The target is the exocyst complex component Sec6, from Neoptera.

Target sequence: MVAVHHPVDTICITLDDYFQDYNHLRDKNFEYVINEAQNLVYKKYITAMLSKKVAFKNVEEAQQAATKIVKEANQIRSFFKKIAPEGVNVDWPFEVISMLAEVLRCQDVEMLSLDLHSVVAKCPDMSEEQLVRLVWLRGDVPRARLRDTVAIARASRPPPRANSHPSLFKHITFSDRLLSHFNL

Starting binder sequence: PDEFDDLSPEERRALRRELFKMLNEVDDDPEKARELARLYVLNQFASVLDDDFDDFAFGGIFGDDDDDEEEA

Predicted structure:
């Protein structure tokens, strides 16, 4: 019997239970399953964060949330680090969440600009609308200023070259290939 | 909601077993192995994770958050 105290603990216990059955897969196929599971967990986490309907009330609430977000992401990283084969990059998704948390927690307009620039440079797959949602979530930027704030960060520096990391901001949608596979 | 919402629980389990079997058999096609792994993971975990993340990851932080506000 397992006592469940946090949502992330519940997720990790559930995944661990299912993963016990996968040890007989070929090593490379096990790696693919674990990698796809990690991608799905982080995509769902980011989607939930960006889909929140109510912004934070004030800076203190946003900072508390950012701290908890990093704690939860570190729990997820520790879980996957324990079970993942060496080919799975367990640190990149944590770095991404940490950058998003810094956008939420910073109090200073100039720091916000720097944090947004860092996100734009390292996560070219994050859309303008997703960045607007992230900044809106802080609760301290007026709705009329959101797009300008994001546009300044995106325009002040050329986007970096595409990176080789998995996309955590796209591809949570149905694909024609997936639908075709099951609808036939 | 996910790609598998139209399936009954029994249909989802049968599909999951078939995807796992296919993944266990693939050997020389890394693109197919990755796609099968993605489909298996979506079938197995997507609906479970949706409920958890909508309520657990942020519900306890932002909305009806009793335990986090206990300063514990």
């Amino acid at each position: 019997m397992v006592a469940v105290h946090h949502p992330v603990d519940t997720i990790c216990i559930t995944l661990d239970d299912y993963f016990q059955d996968y040890n007989h897969l070929r090593d490379k196929n096990f790696e693919y399953v674990i990698n796809e599971a990690q991608n799905l967990v982080y995509k769902k986490y980011i989607t939930a964060m960006l889909s929140k309907k109510v912004a934070f009330k004030n800076v203190e609430e946003a900072q508390q949330a950012a701290t908890k977000i990093v704690k939860e992401a570190n729990q997820i990283r520790s879980f996957f680090k324990k079970i993942a084969p060496e080919g799975v990059n367990v640190d990149w998704p944590f770095e991404v969440i940490s950058m998003l948390a810094e956008v939420l927690r910073c109090q200073d307009v100039e720091m916000l600009s720097l944090d947004l620039h860092s996100v734009v440079a390292k996560c070219p797959d994050m859309s303008e609308e997703q960045l607007v949602r992230l900044v809106w979530l802080r609760g301290d930027v007026p709705r009329a200023r959101l797009r300008d704030t994001v546009a300044i960060a995106r325009a002040s520096r050329p986007p970096p070259r595409a990176n080789s990391h998995p996309s955590l901001f796209k591809h949570i949608t149905f694909s024609d290939r997936l639908l075709s596979h099951f609808n036939l | 909601p996910d790609e598998f919402d139209d399936l009954s629980p029994e249909e989802r389990r049968a599909l999951r077993r078939e995807l796992f079997k296919m993944l266990n058999e693939v050997d020389d096609d890394p693109e197919k192995a990755r796609e099968l792994a993605r489909l298996y993971v979506l079938n197995q975990f997507a609906s479970v994770l949706d409920d958890d993340f909508d309520d657990f990851a942020f519900g306890g932080i932002f909305g009806d958050d009793d335990d986090d506000e206990e300063e514990a």

All structures and outcomes here are computed predictions, and none is a laboratory measurement.

## Position 27

What does D27E do in a binder loop, where Asp27 forms a salt bridge with target Arg26? Predicted binding is unchanged, and the starting design remains the template. Glu27 keeps the charge but finds no lasting partner, so this bridge seems dispensable.

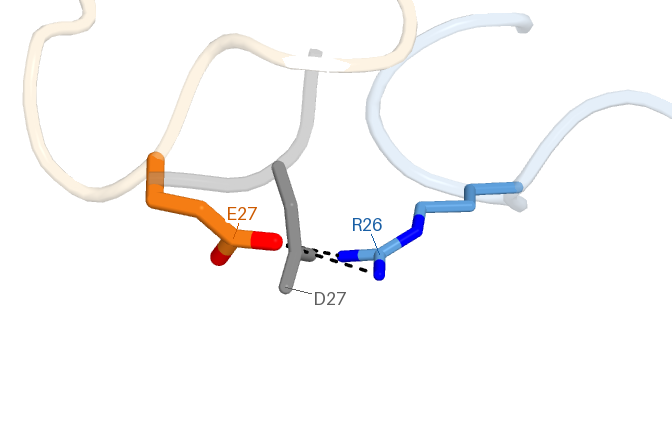
D27E beside target Arg26, with the old side chain gray, the new one orange and target residues blue. Throughout, dashed lines are the polar contacts of just the one model drawn; the description keeps to bonds found in a majority of the models.

## Position 62

Loop residue Phe62 lies against target Lys52, Phe56 and Ala65; how does F62Y fare? The mutant is level with the template by the score and is not kept. The binder repositions, and Tyr62 only grazes target Val54, suggesting that the old contacts are not essential.

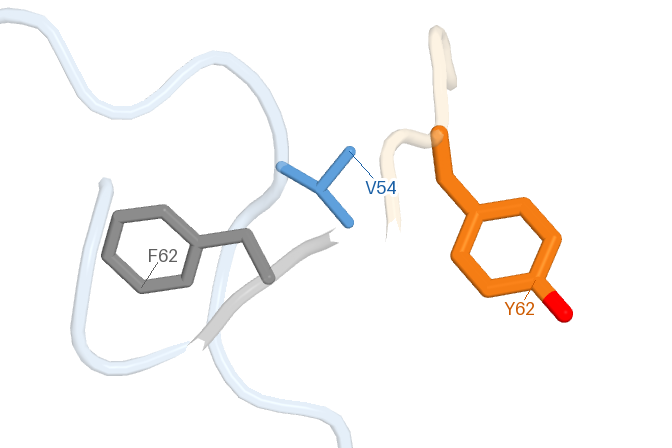
F62Y near target Val54, with the old binder overlaid on the new pose.

## Position 56

What about F56L, where the binder's loop residue Phe56 touches target Pro7? This swap is expected to enhance affinity, and the mutant becomes the template. Leu56 retains target Pro7 and adds Tyr45. A smaller, branched hydrophobic side chain probably fits between them more easily.

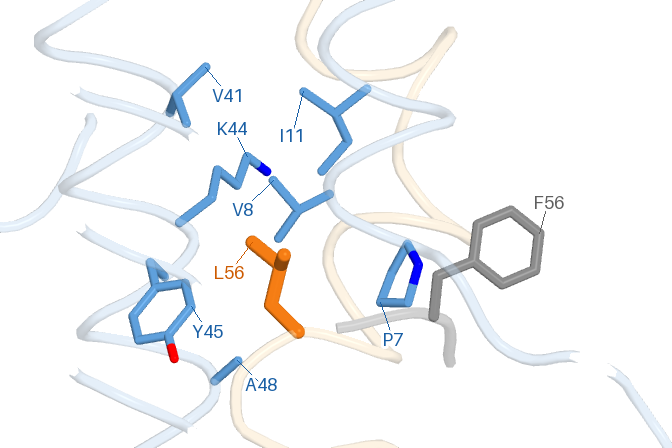
F56L among target Pro7, Ile11 and Tyr45, with the old binder overlaid on the new pose.

## Positions 27, 45 and 49

Binder Asp27 touches target Arg26, while in the binder's second helix Phe45 meets target Leu15, Tyr18 and Phe19, and Leu49 meets Ile11. What follows from D27L, F45V and L49M together? The mutant is predicted to bind far worse.

Leu27 hardly reaches target Arg26, Val45 contacts Tyr18 and Leu40, and Met49 spans Ile11, Thr14 and Leu15. The binder moves, and its hydrogen bond to target Tyr22 passes from Tyr40 to Gln44. Valine may underfill the aromatic site, though no swap is isolated.

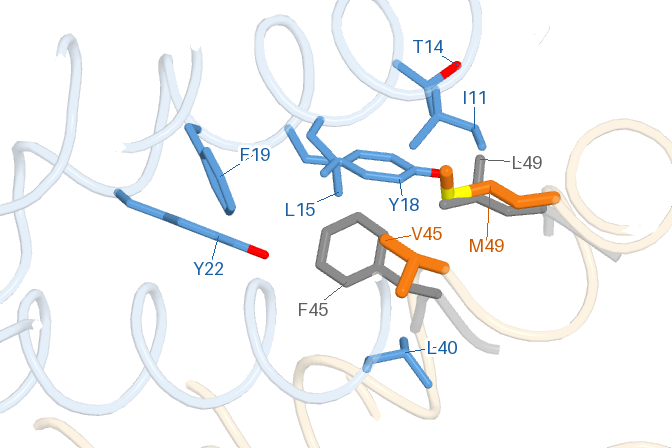
F45V and L49M among target Ile11, Leu15, Tyr18, Phe19 and Leu40.

## Positions 39, 55 and 56

How do L39Q, D55I and L56K combine, given that binder Leu39 has no regular partner, Asp55 touches target His5, and Leu56 touches Pro7 and Tyr45? Predicted binding is sharply reduced. In a rearranged complex, Ile55 meets target Ser51, while Gln39 and Lys56 make no lasting contact. A charge may suit the hydrophobic site at 56 poorly, but the other swaps could also contribute.

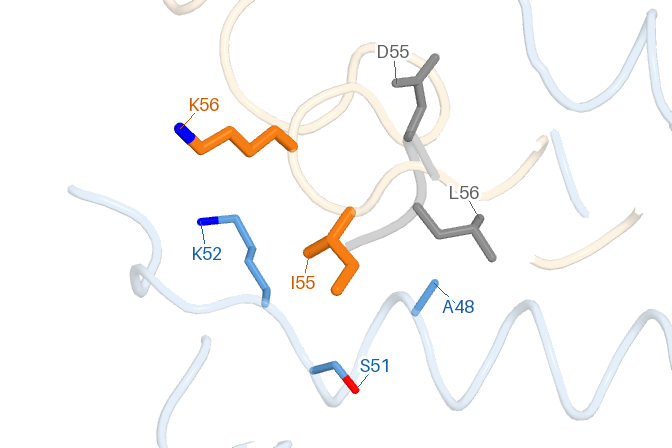
L56K and D55I near target Ala48, Ser51 and Lys52, with the old binder overlaid on the new pose.

## Position 49

What happens with L49Y, at the helical leucine that rests on target Ile11? The mutant is a poorer predicted binder. Tyr49 touches target Thr14 instead, the binder shifts, and its Phe45 loses target Phe19. The bulky ring probably disturbs the neighboring hydrophobic packing.

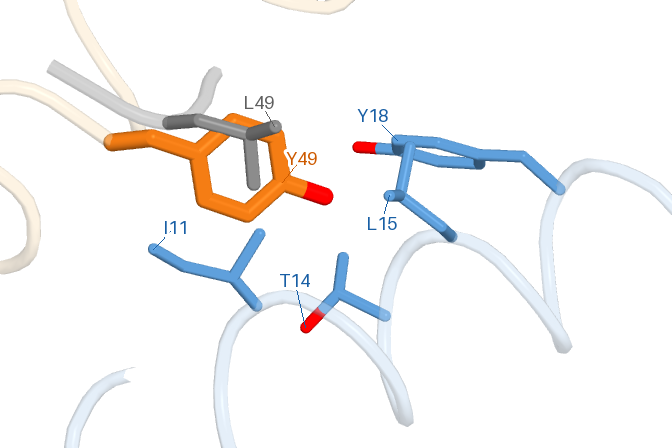
L49Y near target Ile11, Thr14, Leu15 and Tyr18.

## Position 3

Does E3L matter, when Glu3 in the binder's opening loop has no consistent target contact? The swap is expected to reduce affinity. Leu3 finds no partner either, and binder Val26 and Asp27 lose hold of target Arg26. The contacts do not explain this distant effect.

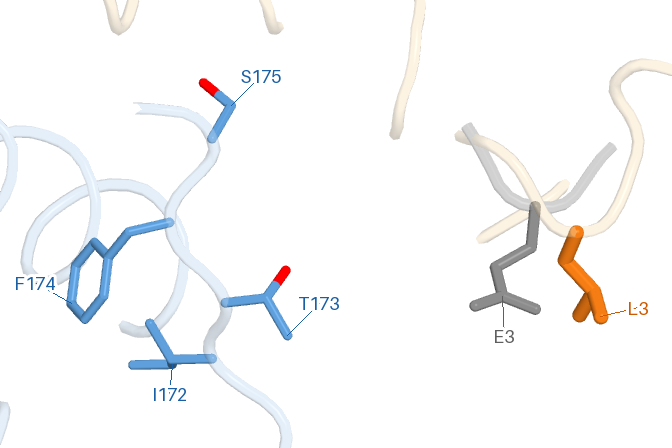
E3L near target Ile172, Thr173, Phe174 and Ser175.

## Position 57

The template's Ala57, in a loop, also lacks a regular partner; what does A57Q bring? Predicted binding is improved, making this mutant the template. Gln57 only brushes target Lys52 and Phe56. Elsewhere, binder Asn24 meets target Leu25, and the backbones of binder Val26 and Ala46 hydrogen-bond to target Asn29 and Lys44, respectively. The benefit may therefore be indirect.

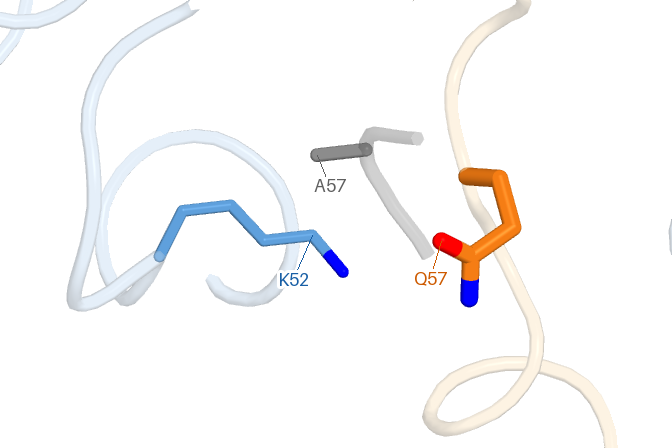
A57Q beside target Lys52, with the old binder overlaid on the new pose.

## Position 33

What comes of A33V, where the binder's second helix meets target Tyr32? The mutant is inferior by the score. Val33 still touches that tyrosine, but binder Leu23 and Asn24 lose target Leu25, and Val26 loses its hydrogen bond to target Asn29. The extra bulk may pry this region apart.

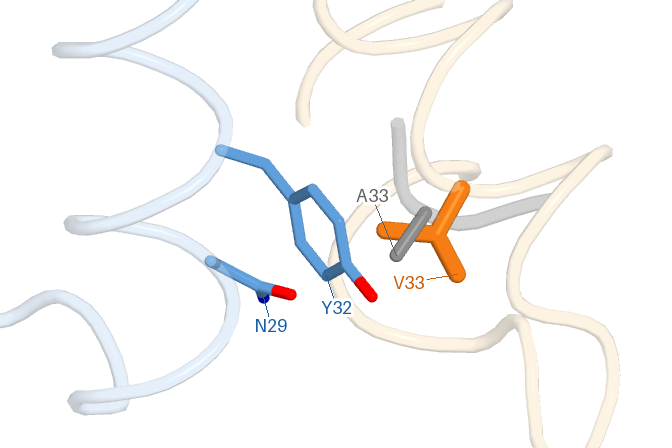
A33V beside target Asn29 and Tyr32.

## Positions 52, 58 and 61

Binder Asp52 touches target Thr10 and Ile11. In the following loop, Phe58 contacts target Tyr45, Ala48, Met49, Lys52 and Ile69, and Ile61 hydrogen-bonds through its backbone to target Lys57 and Glu61. What do D52Q, F58A and I61P do together?

Predicted binding is about the same, so the template stays. Gln52 keeps the old partners, while Ala58 and Pro61 disengage. The binder resettles with Gln44 hydrogen-bonded to target Tyr18 and Leu49 against target Leu40 and Val41, which may offset the losses.

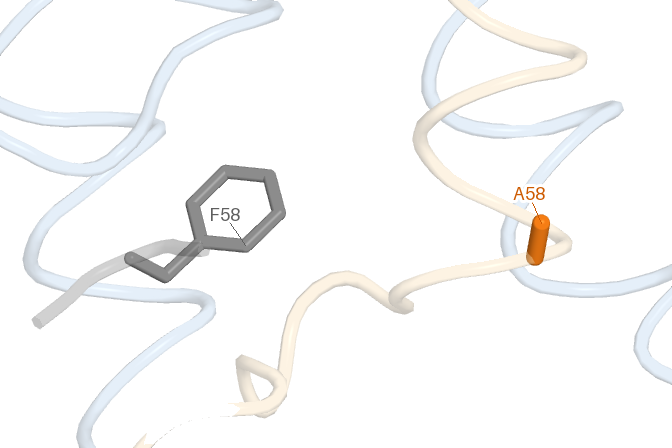
F58A, with the old binder overlaid on the new pose and no target residue close enough to draw.

## Position 58

And F58L alone, at the binder ring that lies across target Tyr45, Met49 and their neighbors? This mutant is predicted to bind worse. Leu58 makes no sustained contact, the binder slides, and its Ile61 takes over target Ile69. The ring seems useful in this template, although the previous mutant manages without it.

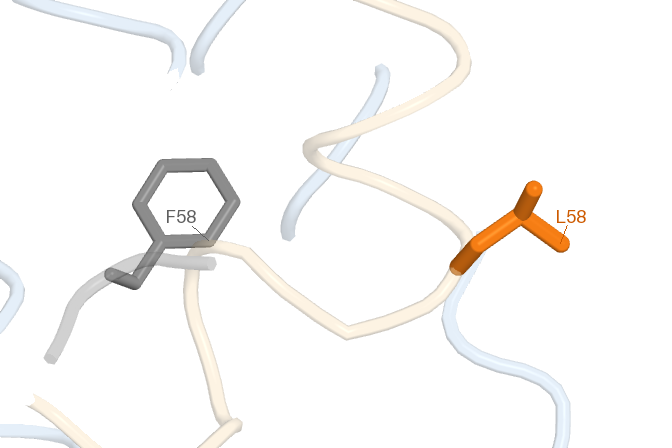
F58L, with the old binder overlaid on the new pose and no target residue within drawing range.

## Positions 39, 42 and 44

Along the binder's second helix, Leu39 has no regular partner, Leu42 grazes target Leu40, and Gln44 touches target Tyr18. How do L39F, L42M and Q44I fare? Predicted affinity holds steady, and the swaps are not kept.

Phe39 reaches target Phe174, Leu178, Leu179, Phe182 and Leu184; Met42 meets Leu40, Ile172 and Phe174; and Ile44 stays on Tyr18. Losses at target Leu25 and Asn29 may cancel the added hydrophobic contact.

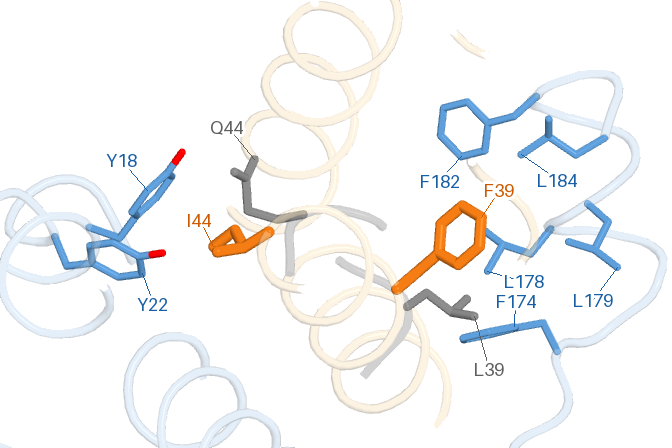
L39F and Q44I with target Tyr18, Phe174, Leu178 and Phe182.

## Position 35

What does E35L do to a helical binder residue that lacks a steady partner? Predicted binding is unchanged, as is the template. Leu35 contacts target Leu178 and Phe182, and binder Arg38 and Leu42 reach target Phe174. Covering more of this hydrophobic end of the target again appears to add little.

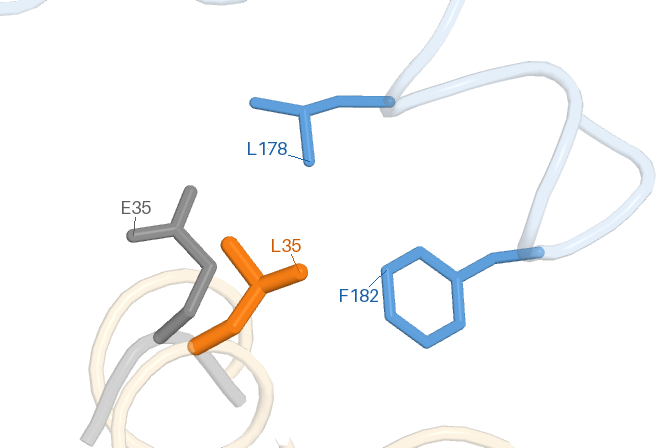
E35L beside target Leu178 and Phe182.

## Positions 11, 23 and 58

In the binder's first helix, Glu11 has no lasting contact, while Leu23 touches target Leu25 and bonds through its backbone to Asn29. Binder Phe58 covers the patch around target Tyr45. What results from E11R, L23K and F58A? The combination is expected to reduce affinity greatly.

Arg11 and Ala58 have no partners, Lys23 meets target His24, and the displaced binder's Phe20 loses target Tyr22 and Leu25. Since F58A is tolerated in another combination, the charge at 23 is a plausible but unproven cause.

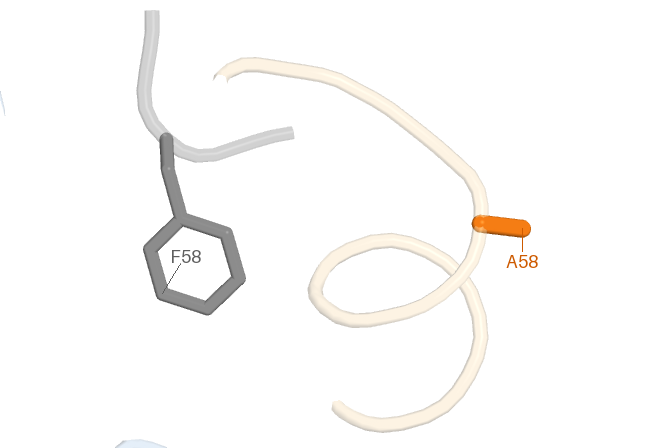
F58A, with the old binder overlaid on the new pose and no target residue near enough to show.

## Positions 24, 27 and 48

Binder Asn24 touches target Leu25 and bonds through its backbone to Arg26, Asp27 now lacks a steady partner, and helical Val48 skims target Thr14 and Tyr18. What do N24E, D27E and V48F yield? The mutant is a better predicted binder and becomes the template.

Glu24 keeps the old contacts and adds a hydrogen bond to target His24, Glu27 forms a salt bridge with Arg26, and Phe48 rests against Ile11 and Thr14. Polar pairing and fuller packing may both help. No swap can claim the credit, and D27E alone was neutral in the starting design.

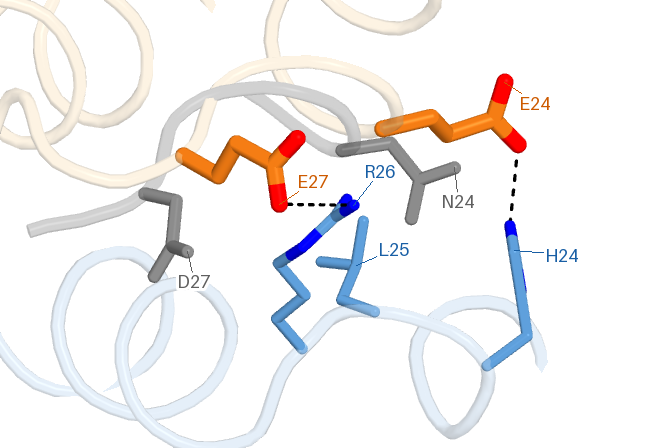
N24E and D27E beside target His24, Leu25 and Arg26.

## The resulting design

The best design carries N24E, D27E, V48F, F56L and A57Q. It is predicted to bind far better than the start, with a confidently modelled interface.

Final binder sequence: PDEFDDLSPEERRALRRELFKMLEEVEDDPEKARELARLYVLNQFASFLDDDFDDLQFGGIFGDDDDDEEEA

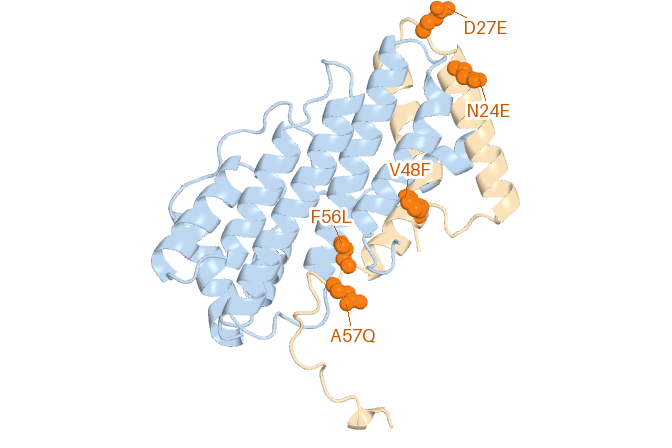
The whole final complex, with the target pale blue, the binder pale orange and changed side chains as orange spheres.

## What does Sec6 want from a binder?

The predictions favor a hydrophobic face on the binder's second helix: Val41, Phe45, Leu49 and Phe53 cover target Ile11, Leu15, Tyr18, Phe19, Leu40 and Val41. Small Ala33 suits target Tyr32. In the binder's later loop, they favor leucine at 56, glutamine at 57 and, less firmly, phenylalanine at 58. Binder Phe20 and Leu23 cover target Leu25, and Tyr40 hydrogen-bonds to target Tyr22. Glutamates at 24 and 27, facing target His24 and Arg26, are supported as a set with Phe48.

The predictions argue against valine at 33, tyrosine at 49 and leucine at 3 or 58. On evidence from combined swaps only, they also discourage shrinking Phe45 or placing lysine at 23 or 56. Extra hydrophobic contact around target Leu178 and Phe182 brings no predicted gain.